The starting design is a nanobody of 113 residues, modelled against a TetR family transcriptional regulator from Ruegeria pomeroyi. All structures and binding outcomes here come from computation rather than measurement.

Target: MPTQNRREESAAATRQLLLDAAARMFSQQGFAKTSLSDIAARAGATKGALYHHFSGKEALYASCYEQQAAKVAAIVRAAGTSGDPWQDTLEKCRAFLGCARLRHLNAVPIQEAIIVLGWQRWRELDSAHTMGELELALARLSDAGLLGSFDRRLLADSLFAVLVSAMMTLSESRDRAATEAELMRQLSAFLSGVMSASNRPIESEGT

Starting nanobody: EVQLVESGGGVVQPGGSLRLSCVASRIIVSENYMAWYRQTPGNQRDWLATIRTDGKTFYADSVKGRFTVSRDNAKNTVYLQMNSLRPEDTALYYCRDYQLNYWGQGTLVTVSS

Structure prediction before any mutation:
Amino acid sequence: MPTQNRREESAAATRQLLLDAAARMFSQQGFAKTSLSDIAARAGATKGALYHHFSGKEALYASCYEQQAAKVAAIVRAAGTSGDPWQDTLEKCRAFLGCARLRHLNAVPIQEAIIVLGWQRWRELDSAHTMGELELALARLSDAGLLGSFDRRLLADSLFAVLVSAMMTLSESRDRAATEAELMRQLSAFLSGVMSASNRPIESEGT
Amino acid sequence: EVQLVESGGGVVQPGGSLRLSCVASRIIVSENYMAWYRQTPGNQRDWLATIRTDGKTFYADSVKGRFTVSRDNAKNTVYLQMNSLRPEDTALYYCRDYQLNYWGQGTLVTVSS
């Protein structure tokens, strides 16, 4: 009989083959048009083996998204490590935009994942990944005194919406370098506006 | 046009204290977010402390409790009081204005026996 370690390695390898096949098919056809039978066939596995690892198409999709999100988050985490919280936040935003152009980092697009999983499930899942990195960057800005009293979770959601829009615009651009430079200039202006708004005294609430 | 001039650096023994000054011209320090940074050779500048327009102060974990940022509006000057200095605090120290993104020339602090 195989050792416990060999069985764990074989099961992990099978699971990874299913994830790779699924990510490729979801990227090519989208969630709705992709079948579990075709995924299993592409991975060289049975449908029964697929169900051993995943409870259904949505669970498999969520796992594909999470694997991709972890890779994107690692790239964003590694960017912007100078110790200047302002510049570091801008460099993390730039790194995020760059990931959108790489096929293996955008096989399961964020905008589709939000539609398939729903906002709350997606937000909870991604809080340990890309959205988590954004929240950490904003926390560092706040710790440095650069944000003031804005609700950081809501600000992270707003900044994320700007980043997704920028990512989609960049993917359609014929001059990607110039478009990226302009988008980064606008992102810098957005964050500067948030800092300037936080300079105002908090008015006492009358009761 | 904007100038930030740091002074007060020098050689000090471990455990000692120094007060750095940053005199500003053509900006008003009380109307700007002002910060202190430091840099060792071959590395990026590290943020240390911020003083906001409302007077609130913020510190990096590495200096919290040992360093204090303050300002004197009449002298248009920002200070960094550095206590309990350690050899790893040896660096070139810079003053920064966030709104217009100006930097001073730096003042050298050496902590050695």

Numbering runs sequentially along each chain, not by an antibody scheme. The nanobody's CDR2 lies against the target's Ala144 and Gly145, where a helix gives way to a loop. Tyr33 in CDR1 and Tyr98 in CDR3 meet the target's Leu146. Framework Tyr37 hydrogen-bonds to the target's Asp84, and Trp47 rests on its Pro85 and Ala144. Replacements are always in the nanobody and are made on the incumbent, the best design so far.

Q: In CDR2, Arg52 lies against the target's Gly145, while Arg96 in CDR3 forms a salt bridge with the target's Asp84. What do Arg52Lys and Arg96Ser do?

A: Predicted binding is reduced, and the model cannot place the nanobody reliably. Serine cannot keep the salt bridge, and lysine lacks arginine's flat guanidinium group. Either could matter.

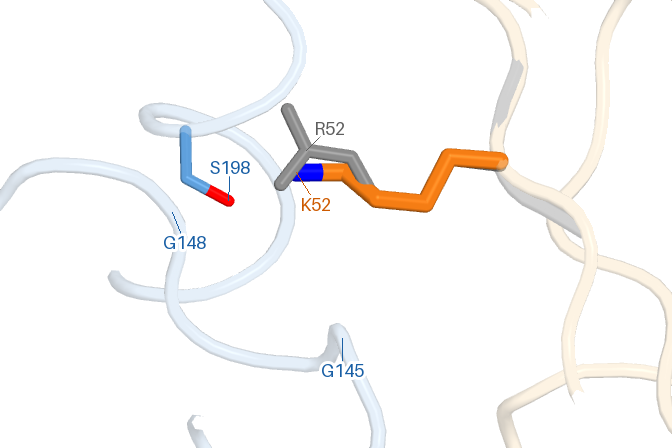
Arg52Lys overlaid on the earlier pose near target Gly145, with the old side chain gray, the new orange and target residues blue. The close-ups each come from a single predicted structure, whose polar contacts are dashed; the discussion ignores those that don't recur across predictions.

Q: Tyr98 touches the target's Trp86 and Leu146. How does Tyr98Met fare?

A: The modelled interface improves, and this design becomes the incumbent. Met98 contacts the target's Leu146 and Met195. A flexible, nonpolar chain probably fits this hydrophobic patch better than a rigid ring.

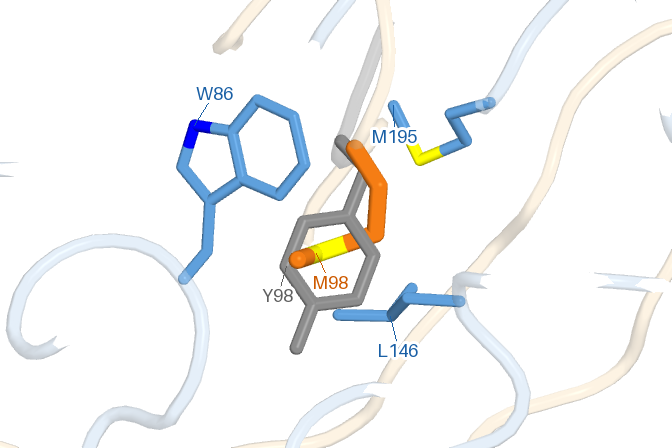
Tyr98Met with target Trp86, Leu146 and Met195.

Q: Arg52 meets the target's Gly145, and Phe58, also in CDR2, covers its Ala144 and Gly145. What follows from Arg52Phe with Phe58Tyr?

A: Computed binding goes down sharply, with no dependable pose. Losing arginine's hydrogen-bond donors or adding a hydroxyl at 58 may disturb the fit along this loop.

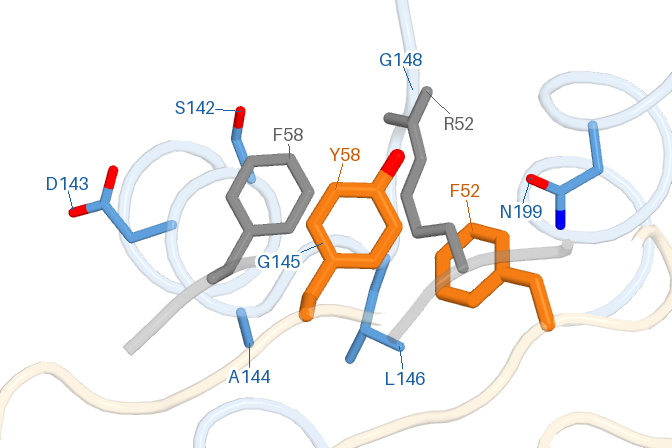
Arg52Phe and Phe58Tyr near target Ala144 and Gly145.

Q: Phe58 sits on the target's Ala144 and Gly145, and Met98 on its Leu146 and Met195. What about Phe58His with Met98Phe?

A: The design is less likely to bind, by the model, and its placement is uncertain. Histidine makes a nonpolar contact more polar, and phenylalanine returns a rigid ring to 98. Both are plausible costs.

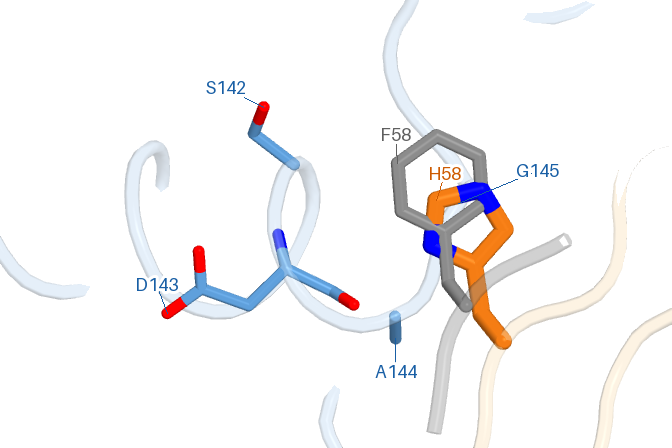
Phe58His near target Ala144 and Gly145.

Q: Tyr33 touches the target's Met195 and hydrogen-bonds to its Asn199, while Phe58 covers its Ala144 and Gly145. What happens with Tyr33Trp and Phe58Pro?

A: The modelled interaction gets much weaker, and no clear arrangement emerges. Tryptophan may crowd the site, while proline removes an aromatic face and could distort the nanobody's strand.

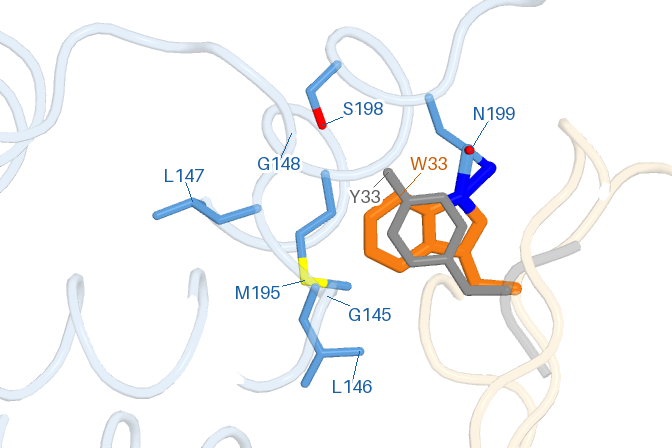
Tyr33Trp near target Leu146, Met195 and Asn199.

Q: Beside Arg52, which contacts the target's Gly145, Thr53 hydrogen-bonds to the backbone of the target's Asn199. How do Arg52Met and Thr53His perform?

A: Predicted binding is greatly reduced, and the pose is unresolved. Methionine offers length without charge or donors, and histidine may not reproduce threonine's short hydrogen bond.

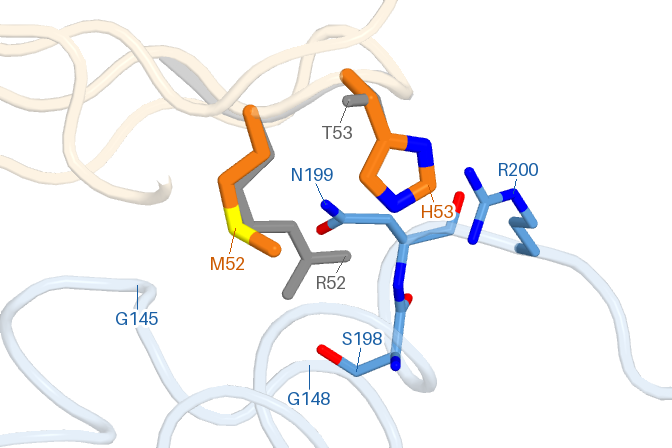
Arg52Met and Thr53His overlaid on the earlier pose near target Gly145 and Asn199.

Q: Tyr33 hydrogen-bonds to the target's Asn199, and Arg96 pairs with its Asp84. What is the effect of Tyr33Phe and Arg96Pro?

A: Computed binding goes down, without a trustworthy pose. Phenylalanine keeps the bulk but drops the hydroxyl, and proline removes the charge and may bend CDR3. Their effects cannot be separated.

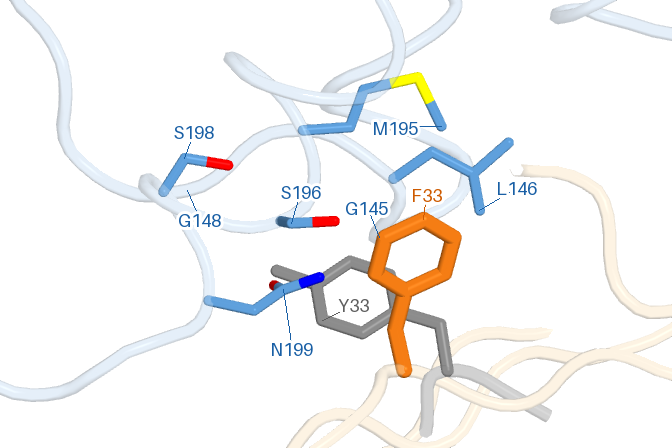
Tyr33Phe near target Met195 and Asn199.

Q: Tyr33 lies against the target's Met195 and Asn199, and Phe58 against its Ala144 and Gly145. What comes of Tyr33Trp with Phe58Leu?

A: The modelled interface deteriorates badly, leaving the position in doubt. Leucine suits a strand better than proline, so the suspects are excess bulk at 33 and the missing ring at 58.

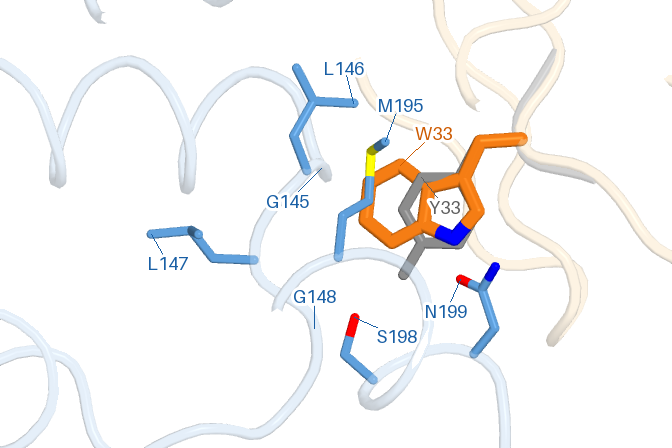
Tyr33Trp overlaid on the earlier pose near target Leu146, Met195 and Asn199.

Q: Thr53 bonds to the backbone of the target's Asn199, and Phe58 rests on its Ala144 and Gly145. How do Thr53Leu and Phe58Leu compare with the incumbent?

A: By the model, this design is far less likely to bind, and it finds no settled pose. Leucine cannot supply threonine's hydroxyl, and it may cover the target's small residues less well than a flat ring.

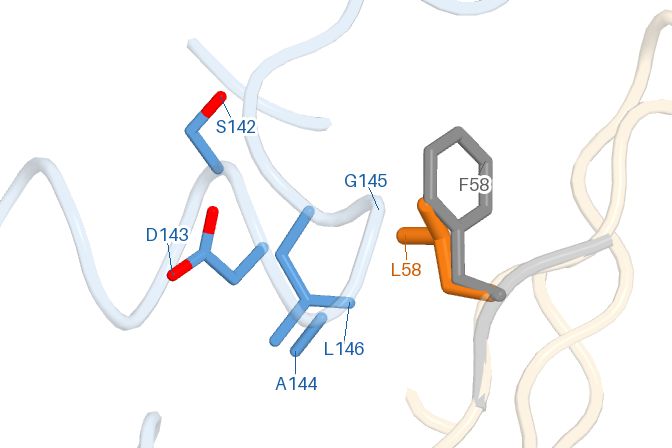
Phe58Leu overlaid on the earlier pose near target Ala144 and Gly145.

Q: Tyr33 contacts the target's Met195 and hydrogen-bonds to its Asn199, while Gln99 in CDR3 only grazes its Met195 and Ser196. What do Tyr33Val and Gln99His bring?

A: The modelled interaction gets much stronger, making this the incumbent. Val33 keeps the Met195 contact but gives up Asn199, and His99 settles against Ser196. The nanobody's Thr50 now touches the target's Gly145, and Arg52 gains hydrogen bonds to the backbone of Gly145 and Met195. The smaller valine may let Arg52 reach in, though histidine could share the credit.

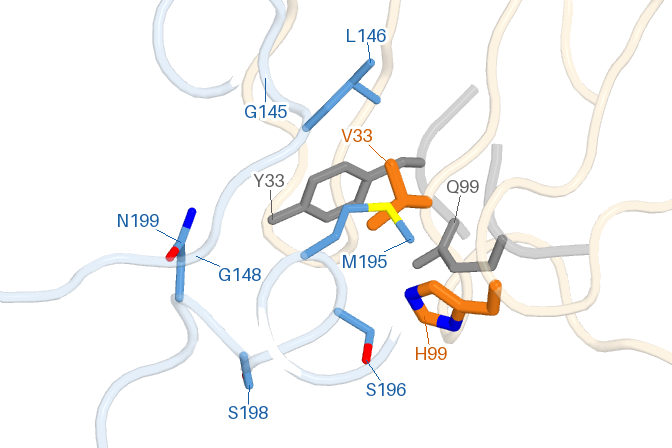
Tyr33Val and Gln99His near target Met195, Ser196 and Asn199.

Q: Ser30 in CDR1 has no lasting target contact, whereas Arg52 now bonds to the target's backbone at Gly145, Met195 and Ala197. What about Ser30Asp with Arg52Ser?

A: Computed binding goes down steeply. Neither new residue holds a contact, and framework Gln44 loses a hydrogen bond to the target's Ser82. Serine is probably too short to bridge those backbone segments, although Asp30 may contribute.

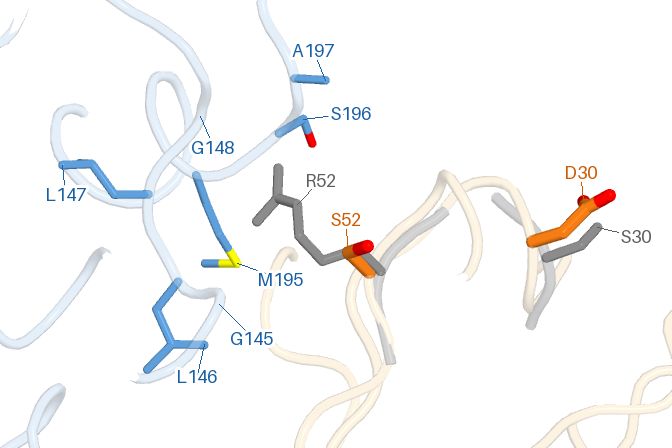
Arg52Ser and Ser30Asp, with target Gly145, Met195 and Ala197.

Q: Ser30 stays clear of the target. What does Ser30Arg do alone?

A: Predicted binding is essentially unchanged, so the incumbent stays. Arg30 also makes no steady contact, which probably explains the tie.

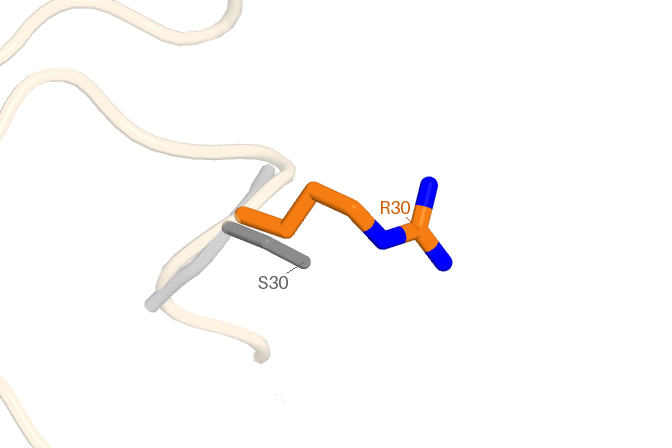
Ser30Arg, with no target residue near enough to draw.

Q: Neither Ser30 nor Asn32 in CDR1 consistently touches the target. What happens when Ser30Arg accompanies Asn32Arg?

A: Predicted binding is improved, and both replacements enter the incumbent. Neither arginine makes a steady contact. Elsewhere, Trp47 gains a backbone-to-backbone hydrogen bond with the target's Gly83, and Gln44 loses its bond to the target's Ser82. Since Ser30Arg alone was neutral, Asn32Arg seems responsible, perhaps jointly with it, but the contacts do not explain how.

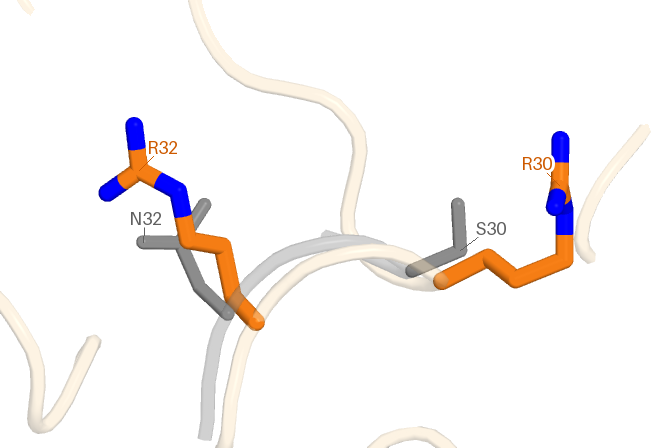
Ser30Arg and Asn32Arg, with no target residue near enough to draw.

Q: Val33 touches the target's Met195, and Arg52 links the backbone of its Gly145, Met195 and Ala197. How do Val33Met and Arg52Gln fare?

A: The modelled interface deteriorates markedly. Met33 adds the target's Leu146 and Gln44 regains its Ser82, but Gln52 bonds only to Gly145, and His99 loses touch with Met195. Shorter, neutral glutamine probably cannot span the gap, and methionine may crowd it.

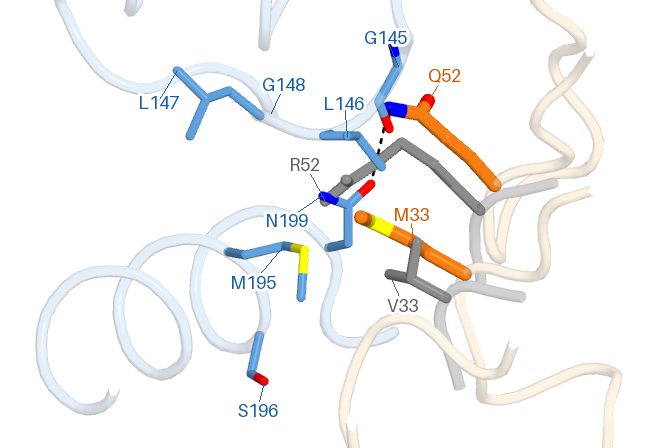
Arg52Gln and Val33Met near target Gly145, Leu146 and Met195.

Q: Val33 rests on the target's Met195, and His99 on its Met195 and Ser196. What results from Val33Phe and His99Phe?

A: The modelled interaction gets far weaker. Phe33 touches the target's Leu146 and Asn199, and Phe99 its Trp86, Leu146, Ser192 and Met195. However, Arg52 loses its bonds to Gly145 and Met195, and Thr50 leaves Gly145. The rings appear to gain nonpolar contact by displacing CDR2.

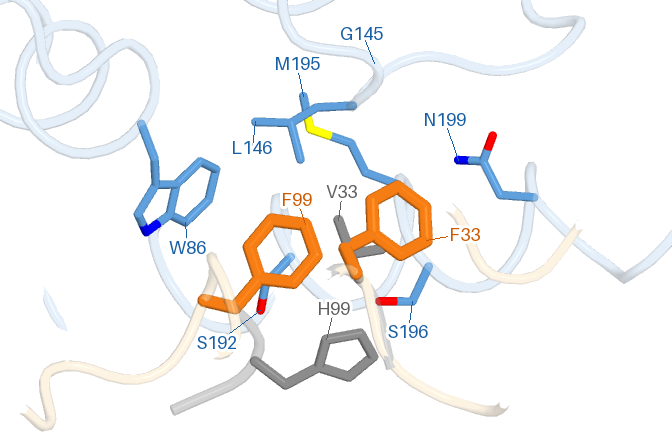
His99Phe and Val33Phe near target Trp86, Leu146 and Met195, with the old nanobody overlaid on the new pose.

The best design carries Ser30Arg, Asn32Arg, Tyr33Val, Tyr98Met and Gln99His. By the model, it is far more likely to bind than the start, and its interface is predicted with confidence.

Final nanobody: EVQLVESGGGVVQPGGSLRLSCVASRIIVRERVMAWYRQTPGNQRDWLATIRTDGKTFYADSVKGRFTVSRDNAKNTVYLQMNSLRPEDTALYYCRDMHLNYWGQGTLVTVSS

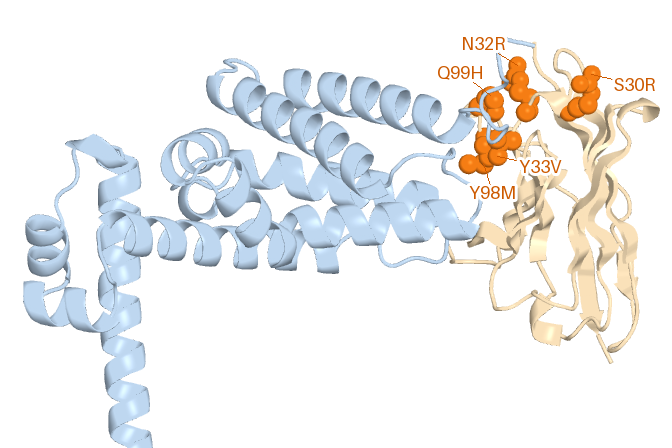
The final complex, with the target pale blue, the nanobody pale orange and the changed side chains as orange spheres.

The predictions favor a long hydrogen-bond donor, arginine, at nanobody position 52, reaching the target's backbone at Gly145, Met195 and Ala197. Beside it, they favor small, nonpolar Val33 paired with His99 around the target's Met195 and Ser196, and flexible Met98 on its Trp86, Leu146 and Met195. Phe58 and Thr50 cover the target's Ala144 and Gly145, while Tyr37 and Trp47 hold its stretch from Gly83 to Pro85. Arginines at 30 and 32 help together without steady contact.

The predictions argue against replacing Arg52 or Phe58, placing bulky residues at 33, or returning a ring to 98. Changes at 53 and 96 also accompany losses, though neither position features in the final interface. Apart from position 98, these warnings rest on paired replacements, so individual blame remains uncertain. Extra hydrophobic contact is not favored when it costs Arg52 its backbone hydrogen bonds.